The surface this antibody Fv covers is mostly loop: a glycine-rich stretch ending in three charged residues, and a neighbouring loop that runs into a strand. It belongs to a PemK/MazF family toxin from a type II toxin-antitoxin system of Cyanophyceae. All structures and binding effects here are computed predictions, not measurements.

Target: MSDFPQQGTIYLAKALKQAGDTKKRPVLIVSVDIRNRYASTVLVVPFSSDIVASAGNPCRILVPAGTGGLEKDSVTMGDLITTVQKSYLERGPYGSIDSQLLQQVLQGVQIAMGIYE

Starting design: VH: DVQLQESGPSLVKPSQTLSLTCSVTGDTISLDSFSWIRKFPGNRLEYMGYVSYSGITYYNPSLKSRISITRDTSKNQYYLDLNSVTTEDTATYYCANIFEGYWGQGTLVTVSA VL: DIVLTQSPATLSVTPGNSVSLSCRASQSVFFRLHWYQQKSHESPRLLIKAADTLASGIPSRFSGSGSGTDFTLSINSVETEDFGMYFCQQLFQPNWTFGGGTKLEIK

Co-folded model of the target and the binder:
């Protein structure tokens, strides 16, 4: 049992007005657990259910409904990785993803930074 | 509203393939995955698997060698194939969206010689 | 697989009294637990989603509580239409297993 958001788990995050996000959104915790335990913030990759808008984007990984507790087919948006306060994480974890899928998501983040292969 | 209806044979012989169809009608735009669940005699429920709208599947590991779940989005239909059935596969079969709580009426399938 | 153990297996109650049904998970499922009612010859009916959230159209005499490994379905002032089977299901990780059920019957 964990008292901090663990890497590879999915939470619902509060909308961030300064980012223009008006709804709560599922996010994947991608920061390492030493940071997740002790810092006031975590690094997250948000999900989007607009799969068509993400077609062909190598930064974005399809995650089907059911995986990680998601209720809709979604994509991770590695190109929109961001820092959030832990207090913005609402009820969770919804579930977790396996290490193989986590590595694919992180590769999408790397691609967004120009790191290929 | 949303309606789910299972259809298919009520009697299947051992070693054959059980094939069922789930037809989905109504205002379904927010529903992204459909599950198959079965209830055995004695009231035990078993989750069998799902298919998402994008075609991604999950199968219960105890059934993985025998189960296939597919879909035809143009017909809004979802299909279950269970291979090599035995009398232990006799059950009421349901299709469902478990996140919103929509369930079909269920169809009893008996496996006997 | 996450095993859900429901207790008691059978619960006899006089209409008007209140009851609580237990579901225990073999590992934490956090809040990812649904409760269903199933009457004879009917499909399951979702009562409680996410441990404590009443599903649409469900009477307020039903309530859910708990998190982690221990969950409770409460029925305040049981009515005659409430008799039947009650199941829990975890949605934290696939395989999304069900409990063995509790039969609620008239005393």
């Amino acid at each position: 049992m964990s008292d901090f958001p663990q890497q590879g788990t999915i939470y619902l995050a509060k909308a961030l007005k300064q980012a223009g996000d008006t709804k709560k959104r599922p996010v994947l915790i991608v920061s390492v657990d030493i940071r997740n335990r002790y810092a006031s913030t975590v690094l997250v990759v948000p999900f989007s259910s607009d799969i068509v808008a993400s077609a062909g984007n190598p930064c974005r990984i399809l995650v089907p409904a059911g995986t990680g507790g998601l209720e809709k087919d979604s994509v991770t948006m590695g190109d929109l990785i961001t820092t959030v306060q832990k207090s913005y994480l609402e009820r969770g974890p919804y579930g977790s993803i396996d290490s193989q899928l986590l590595q694919q998501v992180l590769q999408g983040v790397q691609i967004a930074m120009g790191i290929y292969e | 509203d949303v309606q789910l209806q299972e259809s298919g044979p009520s009697l299947v012989k051992p070693s054959q393939t059980l094939s069922l169809t789930c037809s989905v009608t109504g205002d379904t735009i927010s529903l992204d995955s459909f599950s198959w669940i079965r209830k055995f005699p004695g009231n035990r429920l078993e989750y069998m698997g799902y298919v998402s709208y994008s075609g991604i599947t999950y199968y219960n590991p105890s059934l993985k060698s025998r189960i296939s779940i597919t879909r035809d989005t143009s017909k809004n239909q979802y299909y279950l194939d269970l291979n090599s059935v035995t009398t232990e596969d006799t059950a009421t079969y349901y299709c469902a969206n478990i996140f919103e709580g929509y369930w079909g009426q269920g169809t009893l399938v008996t496996v006997s010689a | 697989d996450i095993v859900l153990t429901q207790s008691p297996a059978t619960l006899s109650v006089t209409p008007g009294n209140s009851v609580s049904l237990s579901c225990r998970a073999s590992q934490s499922v956090f809040f990812r637990l649904h409760w269903y009612q199933q009457k004879s010859h009917e499909s399951p009916r979702l009562l409680i989603k996410a441990a404590d959230t009443l599903a649409s159209g469900i009477p307020s005499r039903f309530s859910g509580s708990g998190s982690g490994t221990d969950f409770t379905l409460s029925i305040n002032s049981v009515e005659t239409e409430d008799f039947g089977m009650y199941f829990c299901q975890q949605l934290f990780q696939p395989n999304w297993t069900f409990g063995g059920g509790t039969k609620l019957e008239i005393k």

Binder residues are marked HC (heavy chain) or LC (light chain) and numbered sequentially along each chain; unmarked residues are the target's. Initially, the HC meets L62, P64, A65 and E71 to D73, while the LC covers G66, G69, E71 and R91 to G95. Each trial modifies the best design so far and is compared with it.

Trial 1 changes LC R to K at position 32, D to G at 52 and F to G at 92. It ranks far worse. The arginine hydrogen-bonded to the G69 and Y94 backbones and paired with E71, the aspartate paired with R91, and the phenylalanine lay against Y94 and G95. No reliable complex emerges, so blame cannot be divided.

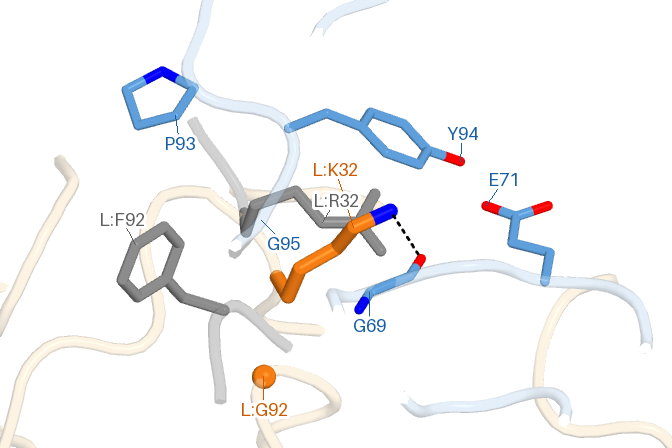
LC R32K and F92G near G69, E71 and Y94, with old side chains gray, new ones orange and target residues blue. Dashes in these pictures mark polar contacts in a single prediction; a bond that most other predictions lack is treated as absent in the text.

Trial 2 combines HC Y to Q at position 53 with LC F to Y at 31. Predicted affinity is lower. The glutamine loses a marginal touch on D73. The new CDR-L1 tyrosine keeps R91 but loses G92 and Y94, and LC F92 also leaves Y94, so looser packing may be the cost.

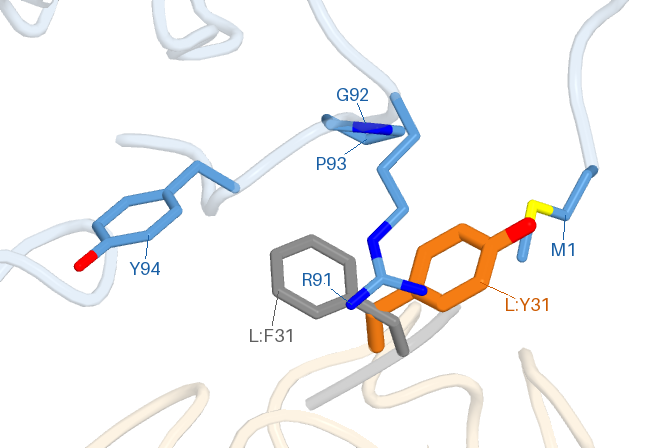
LC F31Y beside R91, G92 and Y94.

Trial 3, LC F to W at position 31 and F to M at 92, is predicted to be strongly deleterious. Both phenylalanines packed against Y94. A bulkier ring and a flexible chain may fit poorly together, but the modelled complex is too uncertain to tell.

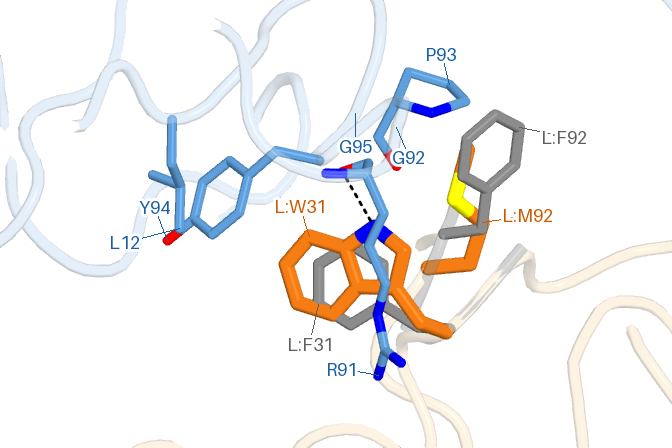
LC F31W and F92M around R91 to G95.

Trial 4 makes HC Y to Q at position 53, LC F to V at 92 and LC Q to N at 93. It ranks better, and all three carry forward. LC V92 trades ring packing for a backbone-to-backbone hydrogen bond with G69, while the other two make no steady contact. LC F30 gains G95 and LC P94 gains G66, though LC F31 loses Y94. A smaller side chain may let CDR-L3 settle against the glycine-rich loop.

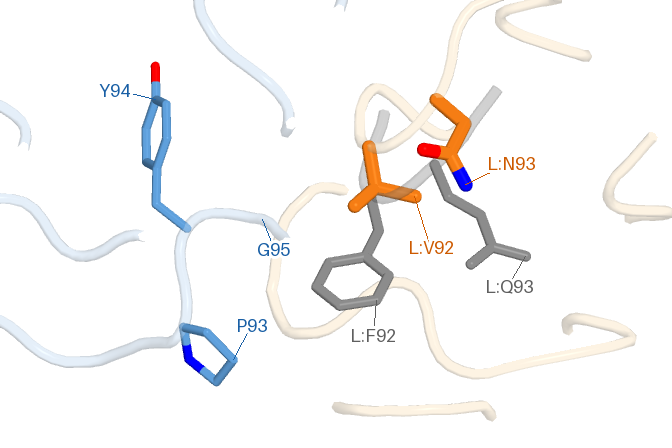
LC F92V and Q93N near P93, Y94 and G95.

Trial 5 introduces HC E to K at position 100 and LC W to F at 96. The predicted effect is positive, and both stay. The CDR-H3 glutamate sat near E71; lysine makes no steady contact but plausibly relieves that repulsion. The smaller LC ring still covers G66. HC Q53 also takes over the K72 and D73 contacts from HC D32, whose charge no longer crowds D73.

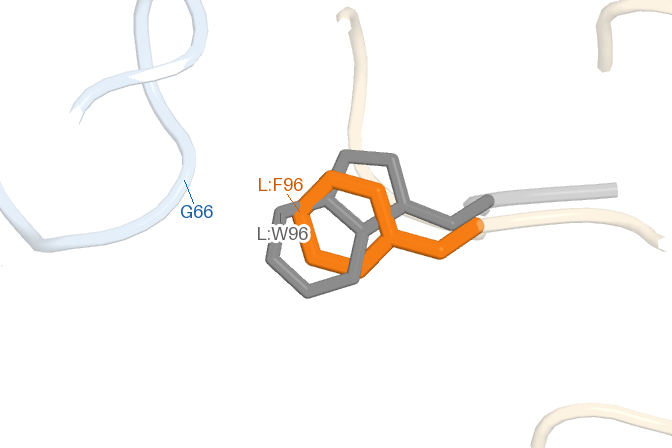
LC W96F next to G66.

Trial 6 changes HC S to V at position 33 and LC P to R at 94. Predicted affinity is higher, making this the best design so far. Valine gives up a hydrogen bond to the E71 backbone, but arginine extends the proline's G66 packing to P64. HC I56 gains L62 and LC R32 regains its E71 salt bridge, so the benefit may be partly indirect.

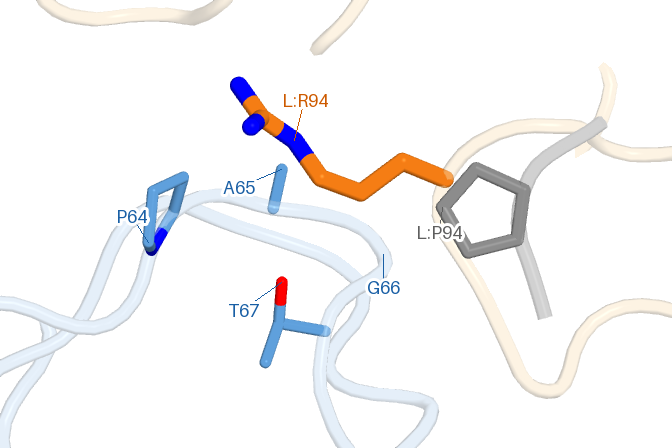
LC P94R along P64 to T67.

Trial 7, HC Y to L at position 50 and S to Y at 54, ranks worse. Leucine cannot make the tyrosine's hydrogen bond to the A65 backbone. The new tyrosine reaches S49, I51 and V52 but drops the serine's bond to D73, and HC I56 loses its packing. The added reach apparently fails to repay these losses.

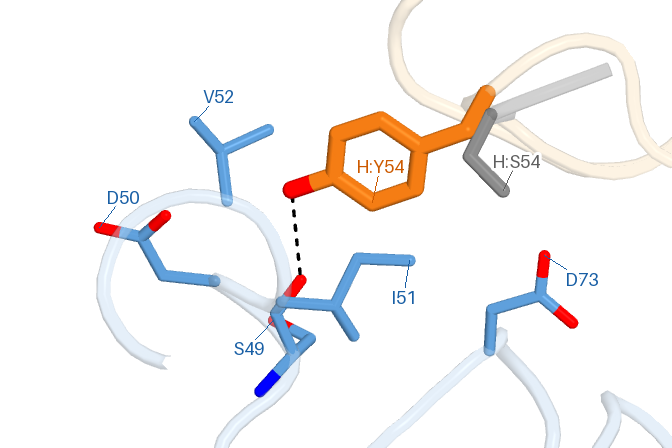
HC S54Y among S49, I51, V52 and D73.

Trial 8 pairs HC S to T at position 52 with LC F to L at 96. The pair is predicted to be deleterious. Threonine preserves the D73 hydrogen bond, whereas leucine loses G66, and LC R94 shifts from P64 to T67. Glycine exposes its backbone to flat rings, so the missing aromatic is the likelier cause.

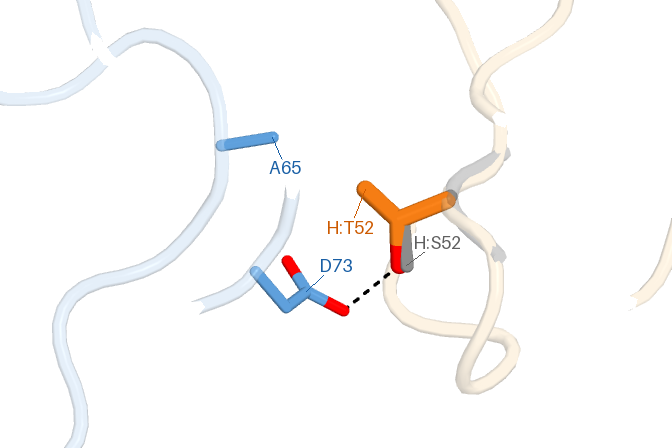
HC S52T near A65 and D73.

Trial 9 makes HC D to G at position 32, HC S to K at 52 and LC F to I at 31. It ranks far worse. The aspartate only grazed K72, but the serine bonded to D73 and the ring covered R91 and G92. Lysine may be too long despite its complementary charge, though no dependable structure is available to check.

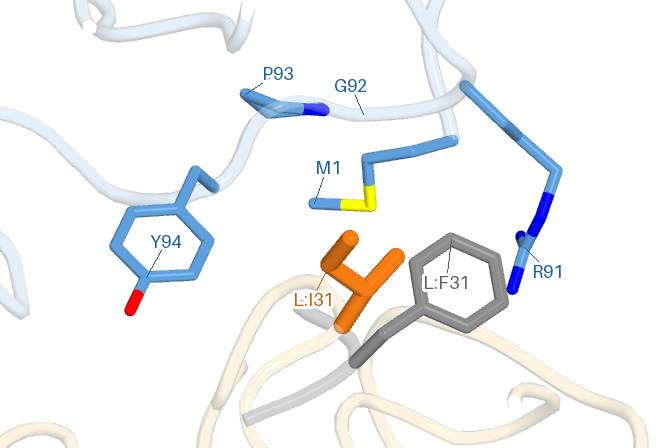
LC F31I by R91 and G92.

Trial 10 changes HC Q to D at position 53, LC N to D at 93 and LC R to G at 94. Predicted affinity is much lower. HC D53 keeps the bond to the D73 backbone, but loses K72 and puts like charges together. LC position 93 still only brushes G66, and glycine sheds the arginine's packing. Repulsion and lost packing probably both contribute.

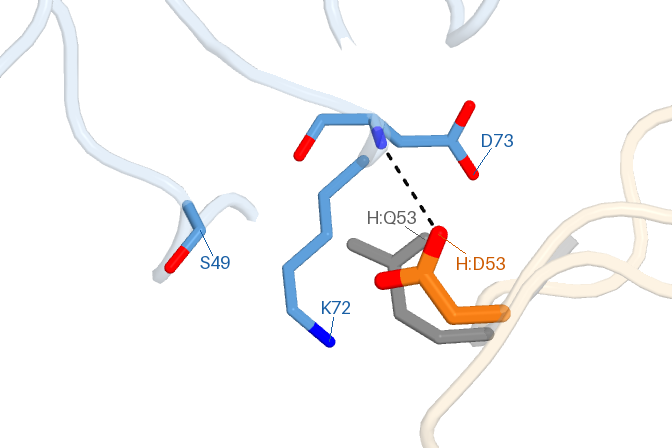
HC Q53D beside K72 and D73.

Trial 11, LC F to Y at position 31 and R to A at 94, is predicted to be neutral and is not kept. This time tyrosine holds R91 and G92 and adds P93 and Y94. Alanine loses P64 but bonds to G66 through its backbone. Gains and losses may cancel; neither original side chain seems indispensable.

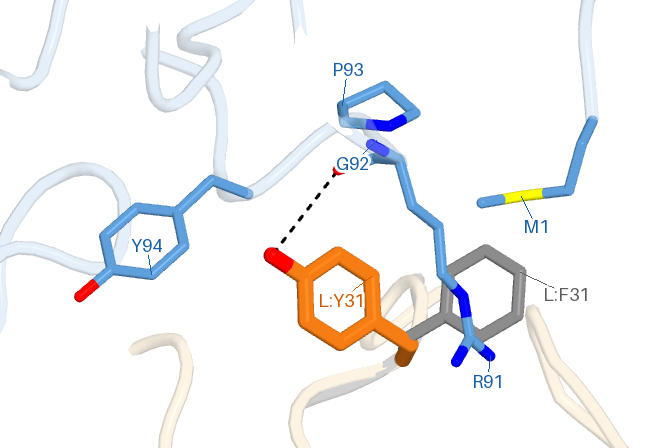
LC F31Y against R91 to Y94.

Trial 12 introduces LC D to W at position 52 and N to L at 93. The predicted effect is negative. Position 93 remains peripheral, while the CDR-L2 tryptophan replaces a salt bridge to R91 with packing, probably a poor exchange. LC R94 also loses P64.

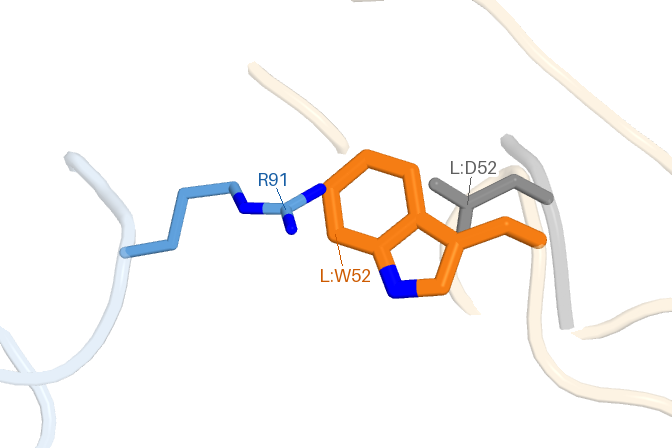
LC D52W facing R91.

Trial 13, LC V to H at position 92 and R to D at 94, ranks worse. Histidine keeps the G69 bond and adds packing on G68 and G95; aspartate swaps packing for a backbone bond to G66. Meanwhile, LC R32 loses both hydrogen bonds to Y94, which may outweigh the additions.

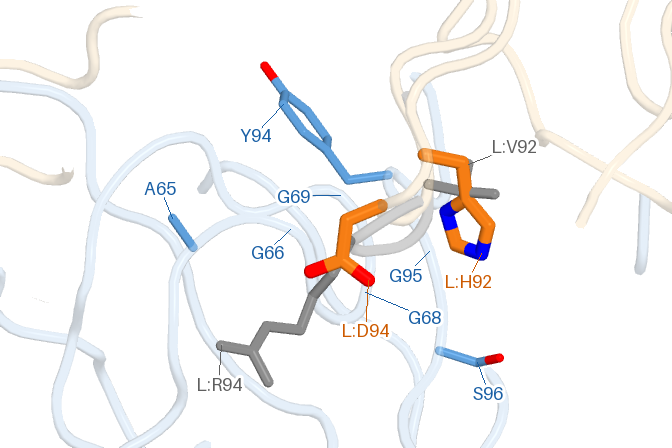
LC V92H and R94D near G66, G68, G69 and G95.

Trial 14 combines HC Q to S at position 53 with LC V to Q at 92. Predicted affinity is lower. Serine scarcely reaches D73, giving up the glutamine's packing and hydrogen bond. LC Q92 adds bonds to G68 and S96, yet LC R32 again loses its Y94 bonds, suggesting that longer polar residues at 92 disturb this neighbour.

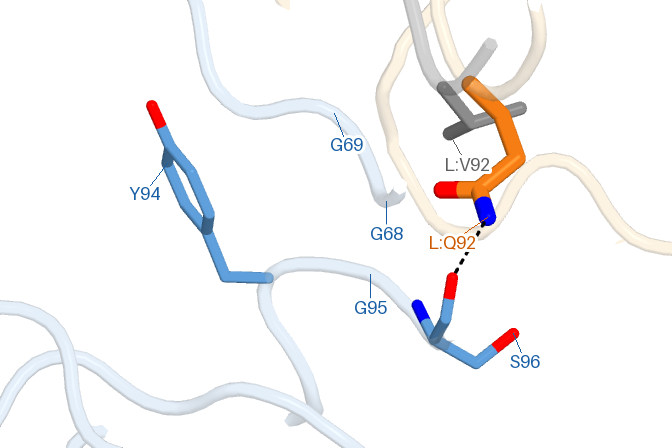
LC V92Q among G68, G69, G95 and S96.

Trial 15 changes LC R to Y at position 32 and R to E at 94. It is predicted to be strongly deleterious, and no trustworthy complex is obtained. The arginines held G69, E71 and Y94, and P64 and G66, respectively. Since alanine was tolerated at 94, losing LC R32 is the stronger suspect, though the added negative charge may also matter.

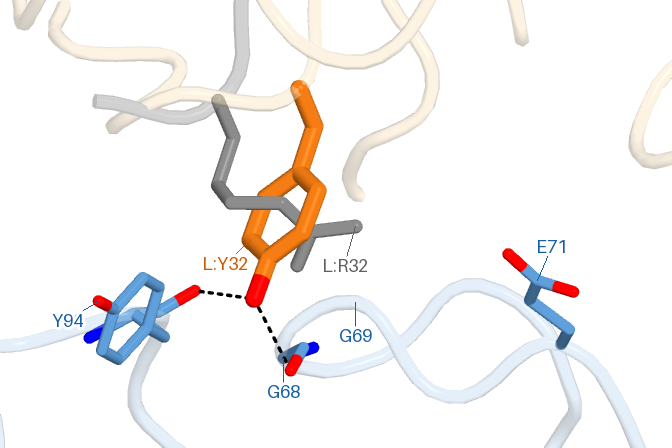
LC R32Y near G69, E71 and Y94.

The overall best design comes from trial 6. It carries HC V33, Q53 and K100 with LC V92, N93, R94 and F96, has a confidently predicted interface, and ranks far better than the start.

Final design: VH: DVQLQESGPSLVKPSQTLSLTCSVTGDTISLDVFSWIRKFPGNRLEYMGYVSQSGITYYNPSLKSRISITRDTSKNQYYLDLNSVTTEDTATYYCANIFKGYWGQGTLVTVSA VL: DIVLTQSPATLSVTPGNSVSLSCRASQSVFFRLHWYQQKSHESPRLLIKAADTLASGIPSRFSGSGSGTDFTLSINSVETEDFGMYFCQQLVNRNFTFGGGTKLEIK

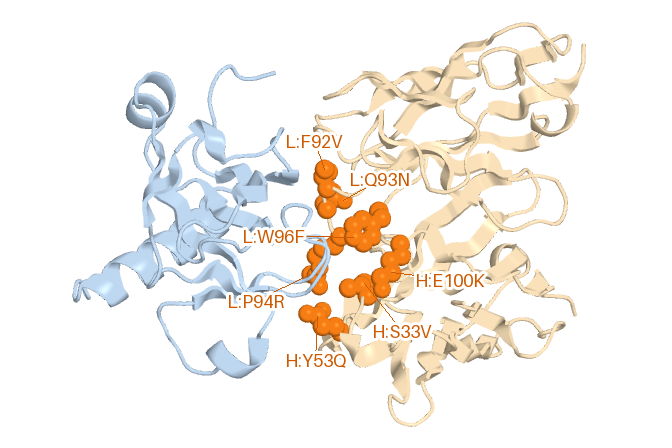
The final complex, with the target pale blue, the binder pale orange and substituted side chains as orange spheres.

Although no substitution was tested alone, the predictions favor a consistent pattern. On the LC, keep arginine at 32 to link G69, E71 and Y94, aspartate at 52 for R91, and phenylalanine at 30 and 31 over R91 to S96. A compact valine at 92 and a ring at 96 suit the glycine-rich loop, while 94 allows some variation. On the HC, they favor tyrosine at 50 for the A65 backbone, serines at 52 and 54 and glutamine at 53 around D73, and hydrophobic packing from I56 and F99. They disfavor acidic side chains near E71 and D73, bulk in place of those serines, and new contacts gained at the expense of the hydrogen bonds from LC R32.